# Tuning a minibinder against a probable inactive acireductone dioxygenase

A cysteine sits in a loop of our target, a probable inactive acireductone dioxygenase from Rhabditomorpha. It shares the site with prolines, tyrosines and several acidic side chains. The binding described here was predicted by computer, as were the structures, and nothing comes from an assay.

Target: MQIWHMEPYPCGDRRLPHHVFPPKKLSPDQLLTLTGVVYYKVDLDDTVAMKKRLSRVRNERKVVSSDVLTINDSTPDFDEKLEDYYEPTTKSQDVVSMVLEGTCYYDVEPEEDEWIRIQLERGDLIVIPQGVSHRFTVTPQNFVQLQRFFPKKPDDVQG

Starting 86-residue minibinder: QESFSESEEQEEKERIRKQIVTSTMKSIKRYLKRKLSKVKARLMAEAGDDSKDLKEALKALAALKKYLKKLKRKIHRALDRFLESQ

Co-folded model of the target and the binder:
């Protein structure tokens, strides 16, 4: 995982790094302090360690389901889907994502127009707290396979 | 040599594009922040001490902030696209 402050108003292709000049990188601890985003390294090559780490994440975040999202430039409507993913949003539940293969960016906005770009690669898992403004895109590799974990919603929606 | 000169010209155009976008968006941000601050002060004063009126004022302010953020992002994208075509 690599983390940096972005240019506030980047021009051109969103998949470029768009870091400030000179580059300002952050540690996982600085990311946590500034944004509340939590990072876990998951060893996908050690099945026992992986299952133990993921079990703790599922329990701590009250995860009730998961899926696998695959994005590549052969996907129908690839450009349109990337536009949708890049639209800044907030969620009522924590966003829990882990890269299985490839690379991607999650950007988080702790202050208006002040974006921090998080580059994720194989075995990187992040938790973006509910209510934190974020967006998603791929890197110039144009490929990522994500495992997404969905926390339980409050049981008042039915009424 | 001519291809190098064309490459340098393109790099200068990109630098100017970034400079214009950044300057323009910073000005828009300052303007919107000032106007939003004035609207907030007016809404809070009109709500007074009434908790229901205050709740409604905060809801309206949140909706306005969300709208203005979206508008600013649309302006950024449009300005970038326009300057790319230059």

At the start, the binder's first helix rested against the target's Cys11 and Tyr9. Its second helix ran alongside target residues 9 to 12 and reached Pro88, Glu109, Glu112 and Asp113. A script chose the substitutions, all in the binder, and a variant was carried forward only if it beat the running best.

## 1. K29S and R73Y

The binder's Lys29 had hydrogen-bonded to the backbone of target Glu112, while Arg73 lay against Pro88 and formed a salt bridge with Glu109. With both replaced, predicted binding went up, and this variant became the running best.

Ser29 hydrogen-bonded to the target's Asp113. Tyr73 hydrogen-bonded to Glu83 and settled against Tyr86, Glu87 and Pro88, and the binder's Lys69 and Lys70 gained contacts too. An aromatic ring plausibly suited that patch, though either substitution could have contributed.

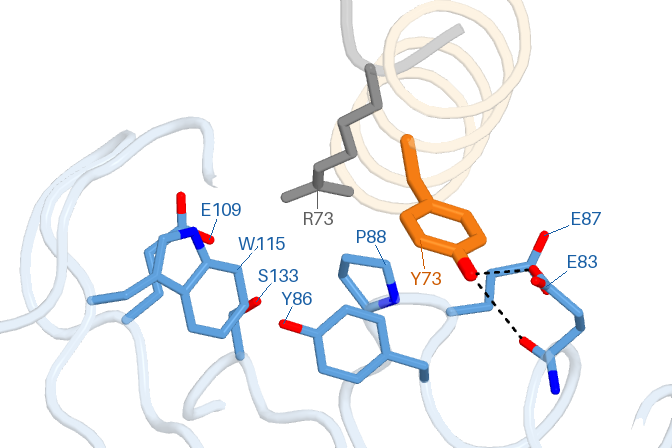
R73Y, with the old side chain gray, the new one orange and target residues, including Glu83, Tyr86, Glu87 and Pro88, blue. Only one of the repeated predictions is pictured each time, with dashes for its possible hydrogen bonds; the text counts only contacts that most of the models share.

## 2. E2D and T22F

In the first helix, Glu2 had no lasting contact and Thr22 only grazed target Tyr9. The modelled interaction kept roughly the strength of the running best.

Asp2 stayed out of contact, and Phe22 leaned on the target's Pro8 and Tyr9. Losses elsewhere, including binder Lys18's salt bridge to target Glu7, may have offset the added packing.

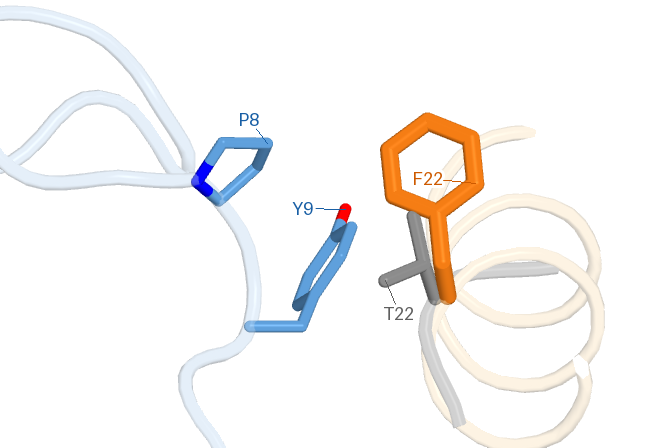
T22F beside the target's Pro8 and Tyr9.

## 3. K66Q and K69R

On the second helix, Lys66 had brushed target Thr90, while Lys69 paired with Glu109 and Glu112 and touched Ser133. The mutant was expected to bind about as avidly as the running best.

Gln66 met the target's Thr89 and hydrogen-bonded to the Pro88 backbone. Arg69 kept Glu109 and exchanged the Glu112 bridge for a hydrogen bond to Ser133. Either positive side chain seemed to serve this acidic corner.

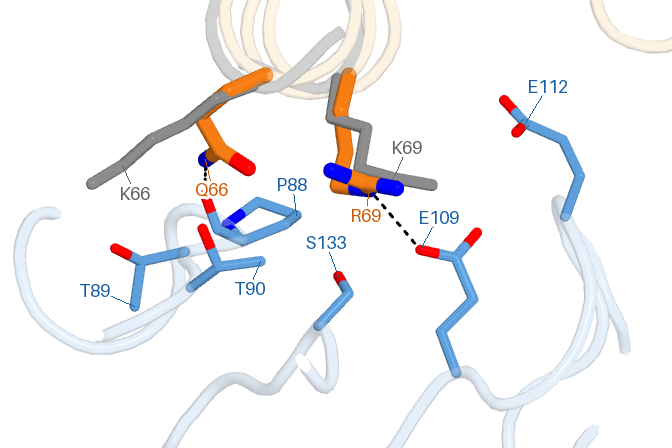
K69R and K66Q near the target's Pro88, Thr89, Glu109, Glu112 and Ser133.

## 4. R17I, S23T and Y73W

The binder's Arg17 had rested on target Cys11, Ser23 had no steady partner, and Tyr73 occupied the patch around Tyr86. With these substitutions, computed binding dropped sharply.

Neither Ile17 nor Thr23 engaged the target. Trp73 kept the packing but lost the Glu83 hydrogen bond, and the binder's Lys69 and Lys70 shed contacts. A shorter residue at 17 and a bulkier ring at 73 may both have hurt.

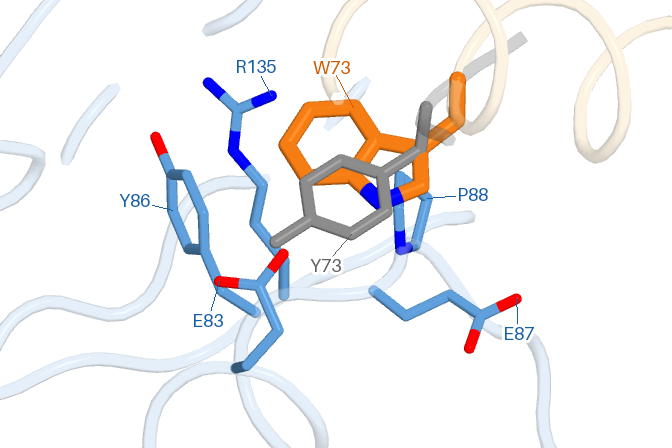
Y73W among the target's Glu83, Tyr86, Glu87 and Pro88.

## 5. K66Q and K70W

The binder's Lys66 had just reached target Thr90, and Lys70 lay along Glu87. With both substitutions present, the predicted hold on the target stayed about the same.

Gln66 again found the target's Pro88 backbone, while Trp70 hardly met Glu87. A small gain and a small loss may have cancelled.

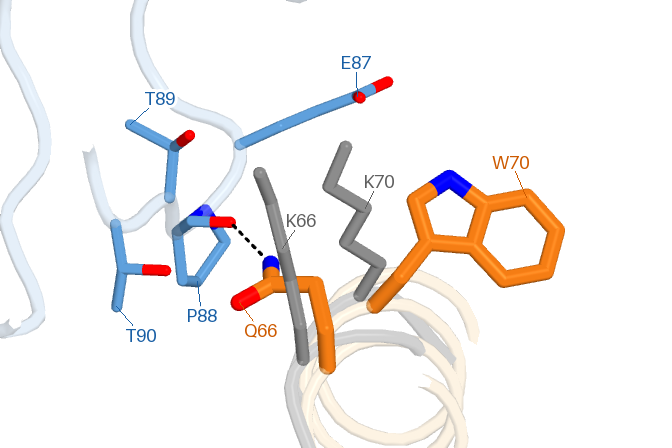
K66Q and K70W beside target residues Glu87 to Thr90.

## 6. R17I, K18R and V21A

All three original residues had packed against target Cys11, with Lys18 also bridging to Glu7. According to the model, the substitutions likely diminished binding a great deal.

Arg18 retained the cysteine contact without the bridge, Ala21 scarcely reached it, and Ile17 lost it. New contacts from the binder's Thr22 and Lys26 came with losses at Lys69 and Lys70. Thinner packing around the cysteine was a likely cause.

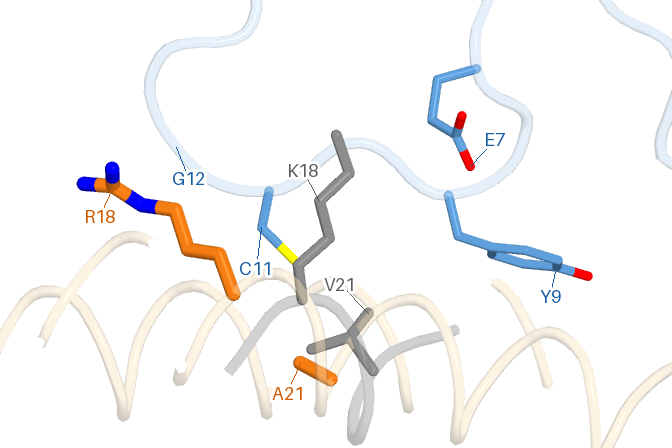
K18R and V21A near the target's Glu7, Tyr9 and Cys11.

## 7. R17I and K70R

The binder's Arg17 and Lys70 had touched target Cys11 and Glu87, respectively. Predicted binding went down.

Ile17 again made no stable contact, and Arg70 only skimmed Glu87. Branched isoleucine probably lacked arginine's reach, although this pair could not separate the two effects.

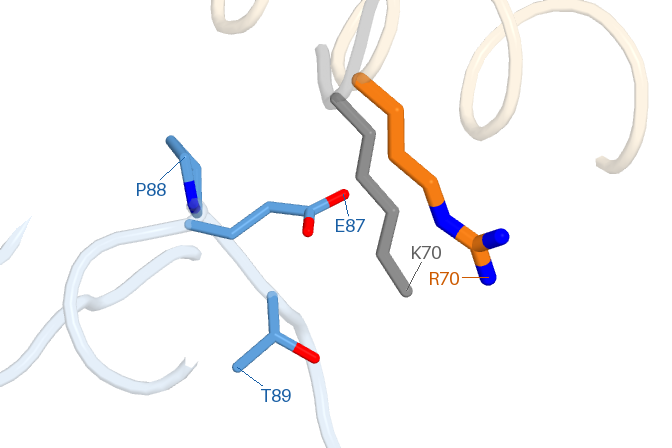
K70R next to the target's Glu87, Pro88 and Thr89.

## 8. R17M, M25F and D80L

The binder's Arg17 and Asp80 had flanked target Cys11, Asp80 also hydrogen-bonded to the Gly12 backbone, and Met25 lay on Tyr9. The computed interaction lost much of its strength against the running best.

No reliable placement emerged, so the new contacts were unknown. Leucine's side chain cannot hydrogen-bond, which may have been part of the trouble.

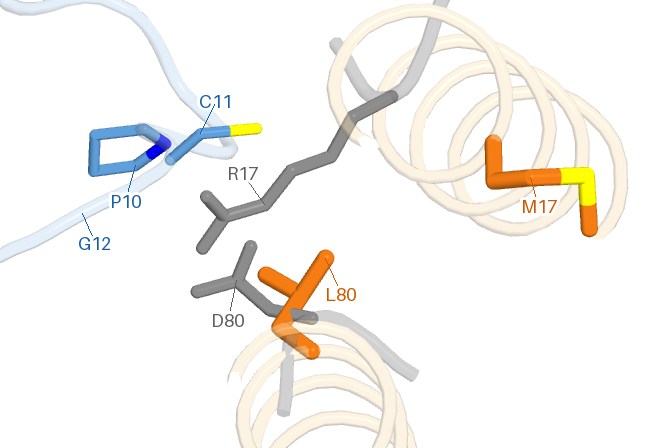
D80L and R17M with the target's Pro10, Cys11 and Gly12.

## 9. R17S, K26E and Y73H

The binder's Arg17 had contacted target Cys11, Lys26 lay against Tyr9, and Tyr73 covered Tyr86 to Pro88. This mutant was predicted to bind far less avidly than the running best.

Its position on the target was uncertain, leaving no contacts to explain the drop. Smaller side chains at 17 and 73, or added negative charge near an acidic surface, could have contributed.

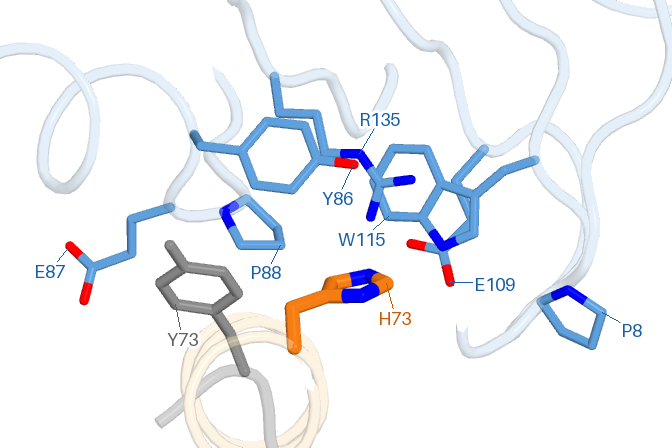
Y73H, with the variant laid onto the earlier design's pose, near the target's Tyr86, Glu87 and Pro88.

## 10. Y73G, H76Y and R77K

Besides Tyr73's patch, this variant involved binder His76, which lay on target Tyr9 and Pro10 and hydrogen-bonded to the Pro10 backbone. Arg77 had bridged to Glu83, close to the target's similarly charged Arg14. Modelled binding fell steeply.

Tyr76 reproduced the histidine's contacts and Lys77 paired with target Glu87, but Gly73 held nothing. Removing the ring was the likeliest cause, especially as glycine also destabilizes helices.

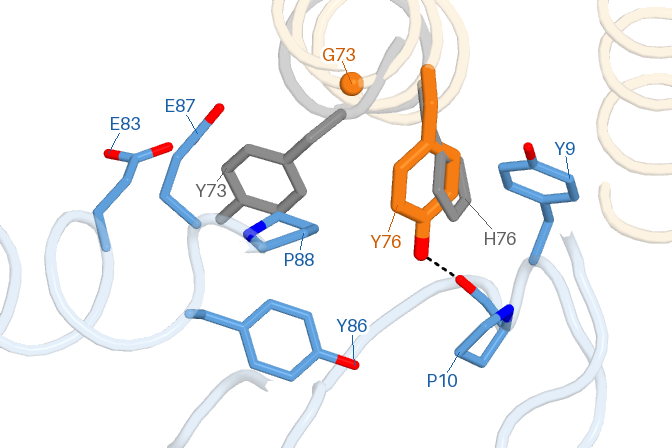
H76Y and Y73G with the target's Tyr9, Pro10, Tyr86 and Pro88.

## 11. M25W, K65H and K70R

The binder's Met25 had rested on target Tyr9, Lys65 grazed Glu112, and Lys70 touched Glu87. With these substitutions, the predicted hold loosened greatly.

Trp25 stayed on Tyr9, His65 hydrogen-bonded to Glu112, and Arg70 bridged to Glu87. However, binder His76 lost Tyr9, and Lys69 lost Glu112 and Ser133. The large tryptophan may have crowded its neighbors, but the contacts did not clearly explain so large a drop.

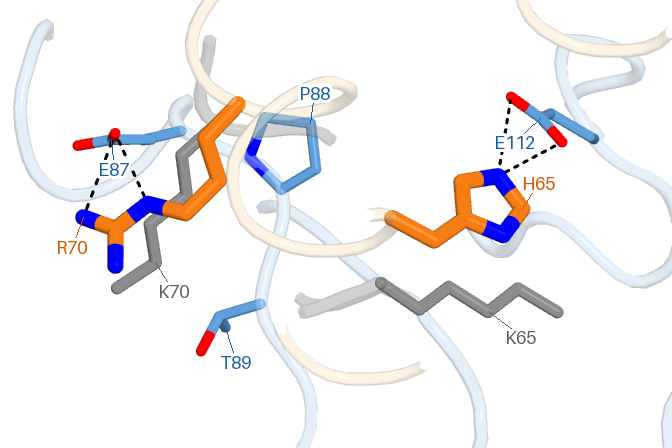
K70R and K65H near the target's Glu87 and Glu112.

## 12. H76R, D80P and R81K

The binder's His76 and Asp80 had hydrogen-bonded to the backbone of the target's cysteine loop, and Arg81 bridged to Glu83 near target Arg14. The model suggested that binding was severely diminished.

The variant could not be placed with confidence. Proline tends to break helices, so Pro80 may have distorted the stretch that met the loop.

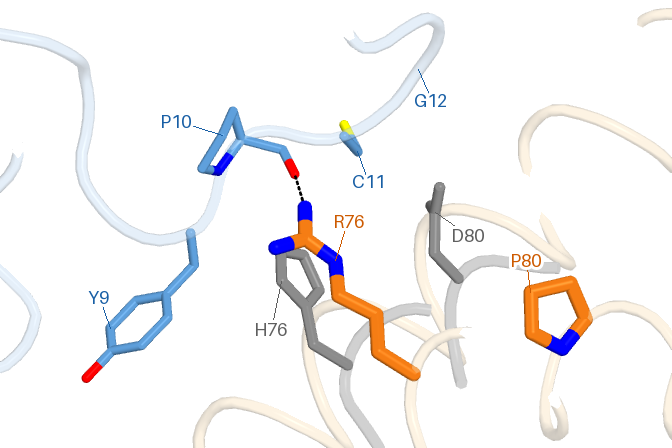
H76R and D80P beside target residues Tyr9 to Gly12.

## 13. K72R and Y73W

The binder's Lys72 had bridged to target Glu112 and Asp113, while Tyr73 joined ring packing to a Glu83 hydrogen bond. Computed binding declined.

Arg72 preserved its bridges. Trp73 again packed without the hydrogen bond, and binder Lys69 again lost Glu112 and Ser133, which pointed to tryptophan as the poorer fit.

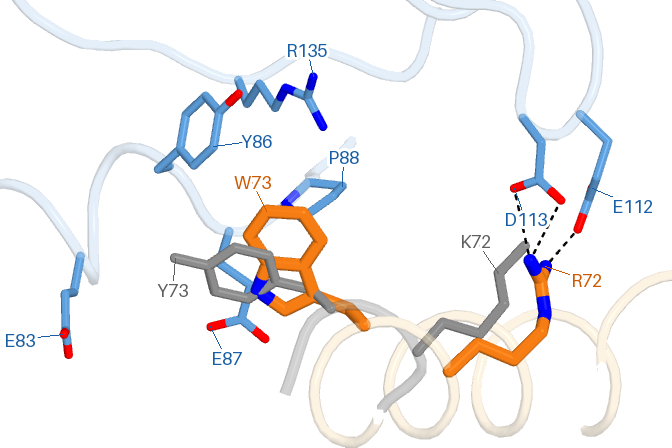
Y73W and K72R with the target's Glu83, Tyr86, Pro88, Glu112 and Asp113.

## 14. R17L and V21I

Both original residues had pressed against target Cys11. The modelled interaction lost strength against the running best.

Ile21 maintained its contact, but Leu17 did not, and binder Lys18 lost target Glu7. Like isoleucine, leucine seemed unable to stand in for arginine.

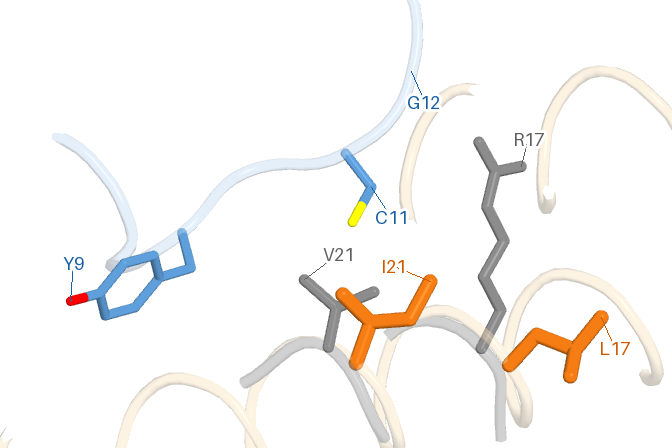
V21I and R17L near the target's Tyr9, Cys11 and Gly12.

## 15. A60K, K72Q and D80E

The binder's Ala60 had no regular partner, Lys72 paired with target Glu112 and Asp113, and Asp80 met Cys11 and Gly12. The mutant was expected to bind much as the running best did.

Lys60 remained unengaged, and Glu80 kept the aspartate's contacts. Gln72 hydrogen-bonded to target Asp113, while binder Lys69 gained a bridge there, perhaps compensating for the missing charge.

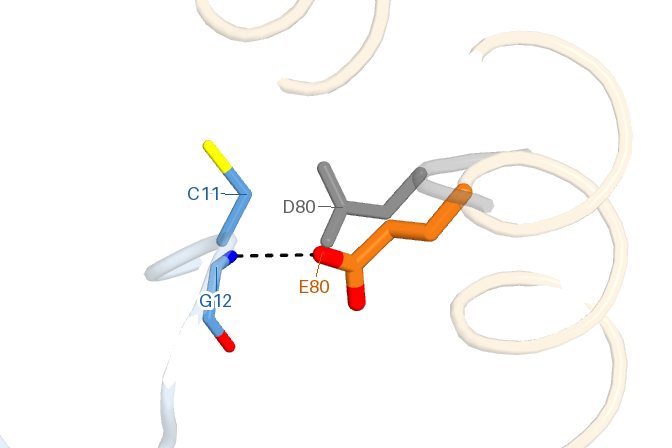
D80E against the target's Cys11 and Gly12.

## 16. Y73K and R81M

The binder's Tyr73 and Arg81 had shared target Glu83, with the ring also covering Tyr86 to Pro88. With both replaced, predicted binding went down.

Lys73 bridged to Glu87 and touched Pro88 but left Tyr86, and Met81 made no lasting contact. A new salt bridge apparently could not make up for losing the ring and both links to Glu83.

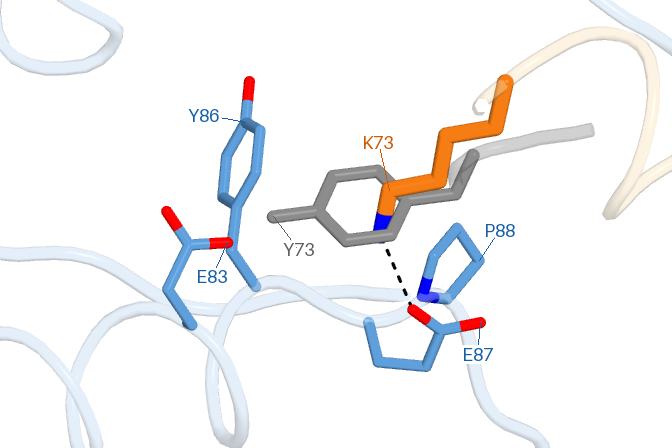
Y73K among the target's Glu83, Tyr86, Glu87 and Pro88.

## 17. E14M, K66D and R77K

The binder's Glu14 had no steady contact, Lys66 brushed target Thr90, and Arg77 bridged to Glu83 near target Arg14. With these substitutions, the predicted hold tightened, giving a new running best.

Met14 lightly touched Cys11, and Asp66 grazed Thr89 and Thr90. Lys77 kept the bridge without the close approach to Arg14, and binder Lys70 gained a hydrogen bond to the Pro88 backbone. Reduced repulsion may have helped, but no substitution was tested alone.

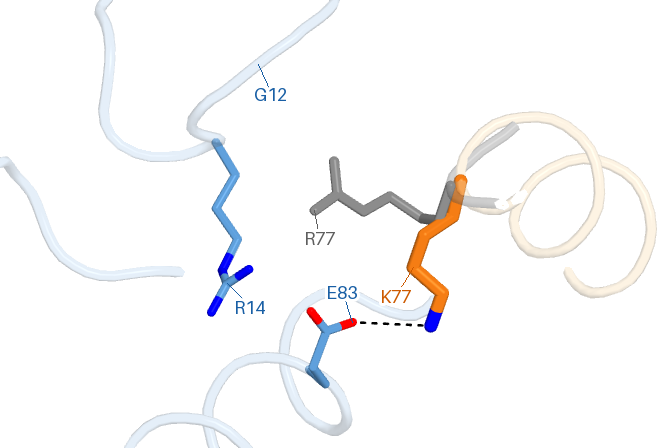
R77K with the target's Gly12, Arg14 and Glu83.

## What this target wants

Variant 17 was the best overall, carrying E14M, K29S, K66D, R73Y and R77K. Its interface was predicted with confidence.

Final sequence: QESFSESEEQEEKMRIRKQIVTSTMKSISRYLKRKLSKVKARLMAEAGDDSKDLKEALKALAALKDYLKKLKYKIHKALDRFLESQ

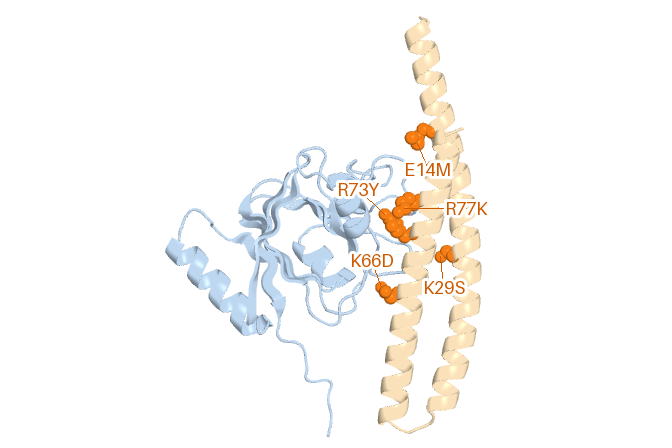
The final complex, with the target pale blue, the binder pale orange and side chains that differ from the start as orange spheres.

The predictions favored enclosing target Cys11 with binder Arg17, Lys18 and Val21, and meeting Tyr9 with Thr22, Met25 and Lys26. Binder His76 and an acidic residue at 80 supplied hydrogen bonds to that loop's backbone.

They also favored tyrosine at binder position 73, against target Tyr86, Glu87 and Pro88. Its Glu83 hydrogen bond was absent from the final model, so the ring's fit may matter more. Positive side chains at 69, 72, 77 and 81 complemented the acidic surface, joined by Ser29 at Asp113 and Lys70 at Glu87, though glutamine was tolerated at 72.

The predictions argued against replacing Arg17 or Tyr73, as every such variant fared worse. Large aromatics at 25 and leucine or proline at 80 also appeared only in much poorer variants. Since substitutions always came in groups, these preferences remain inferences.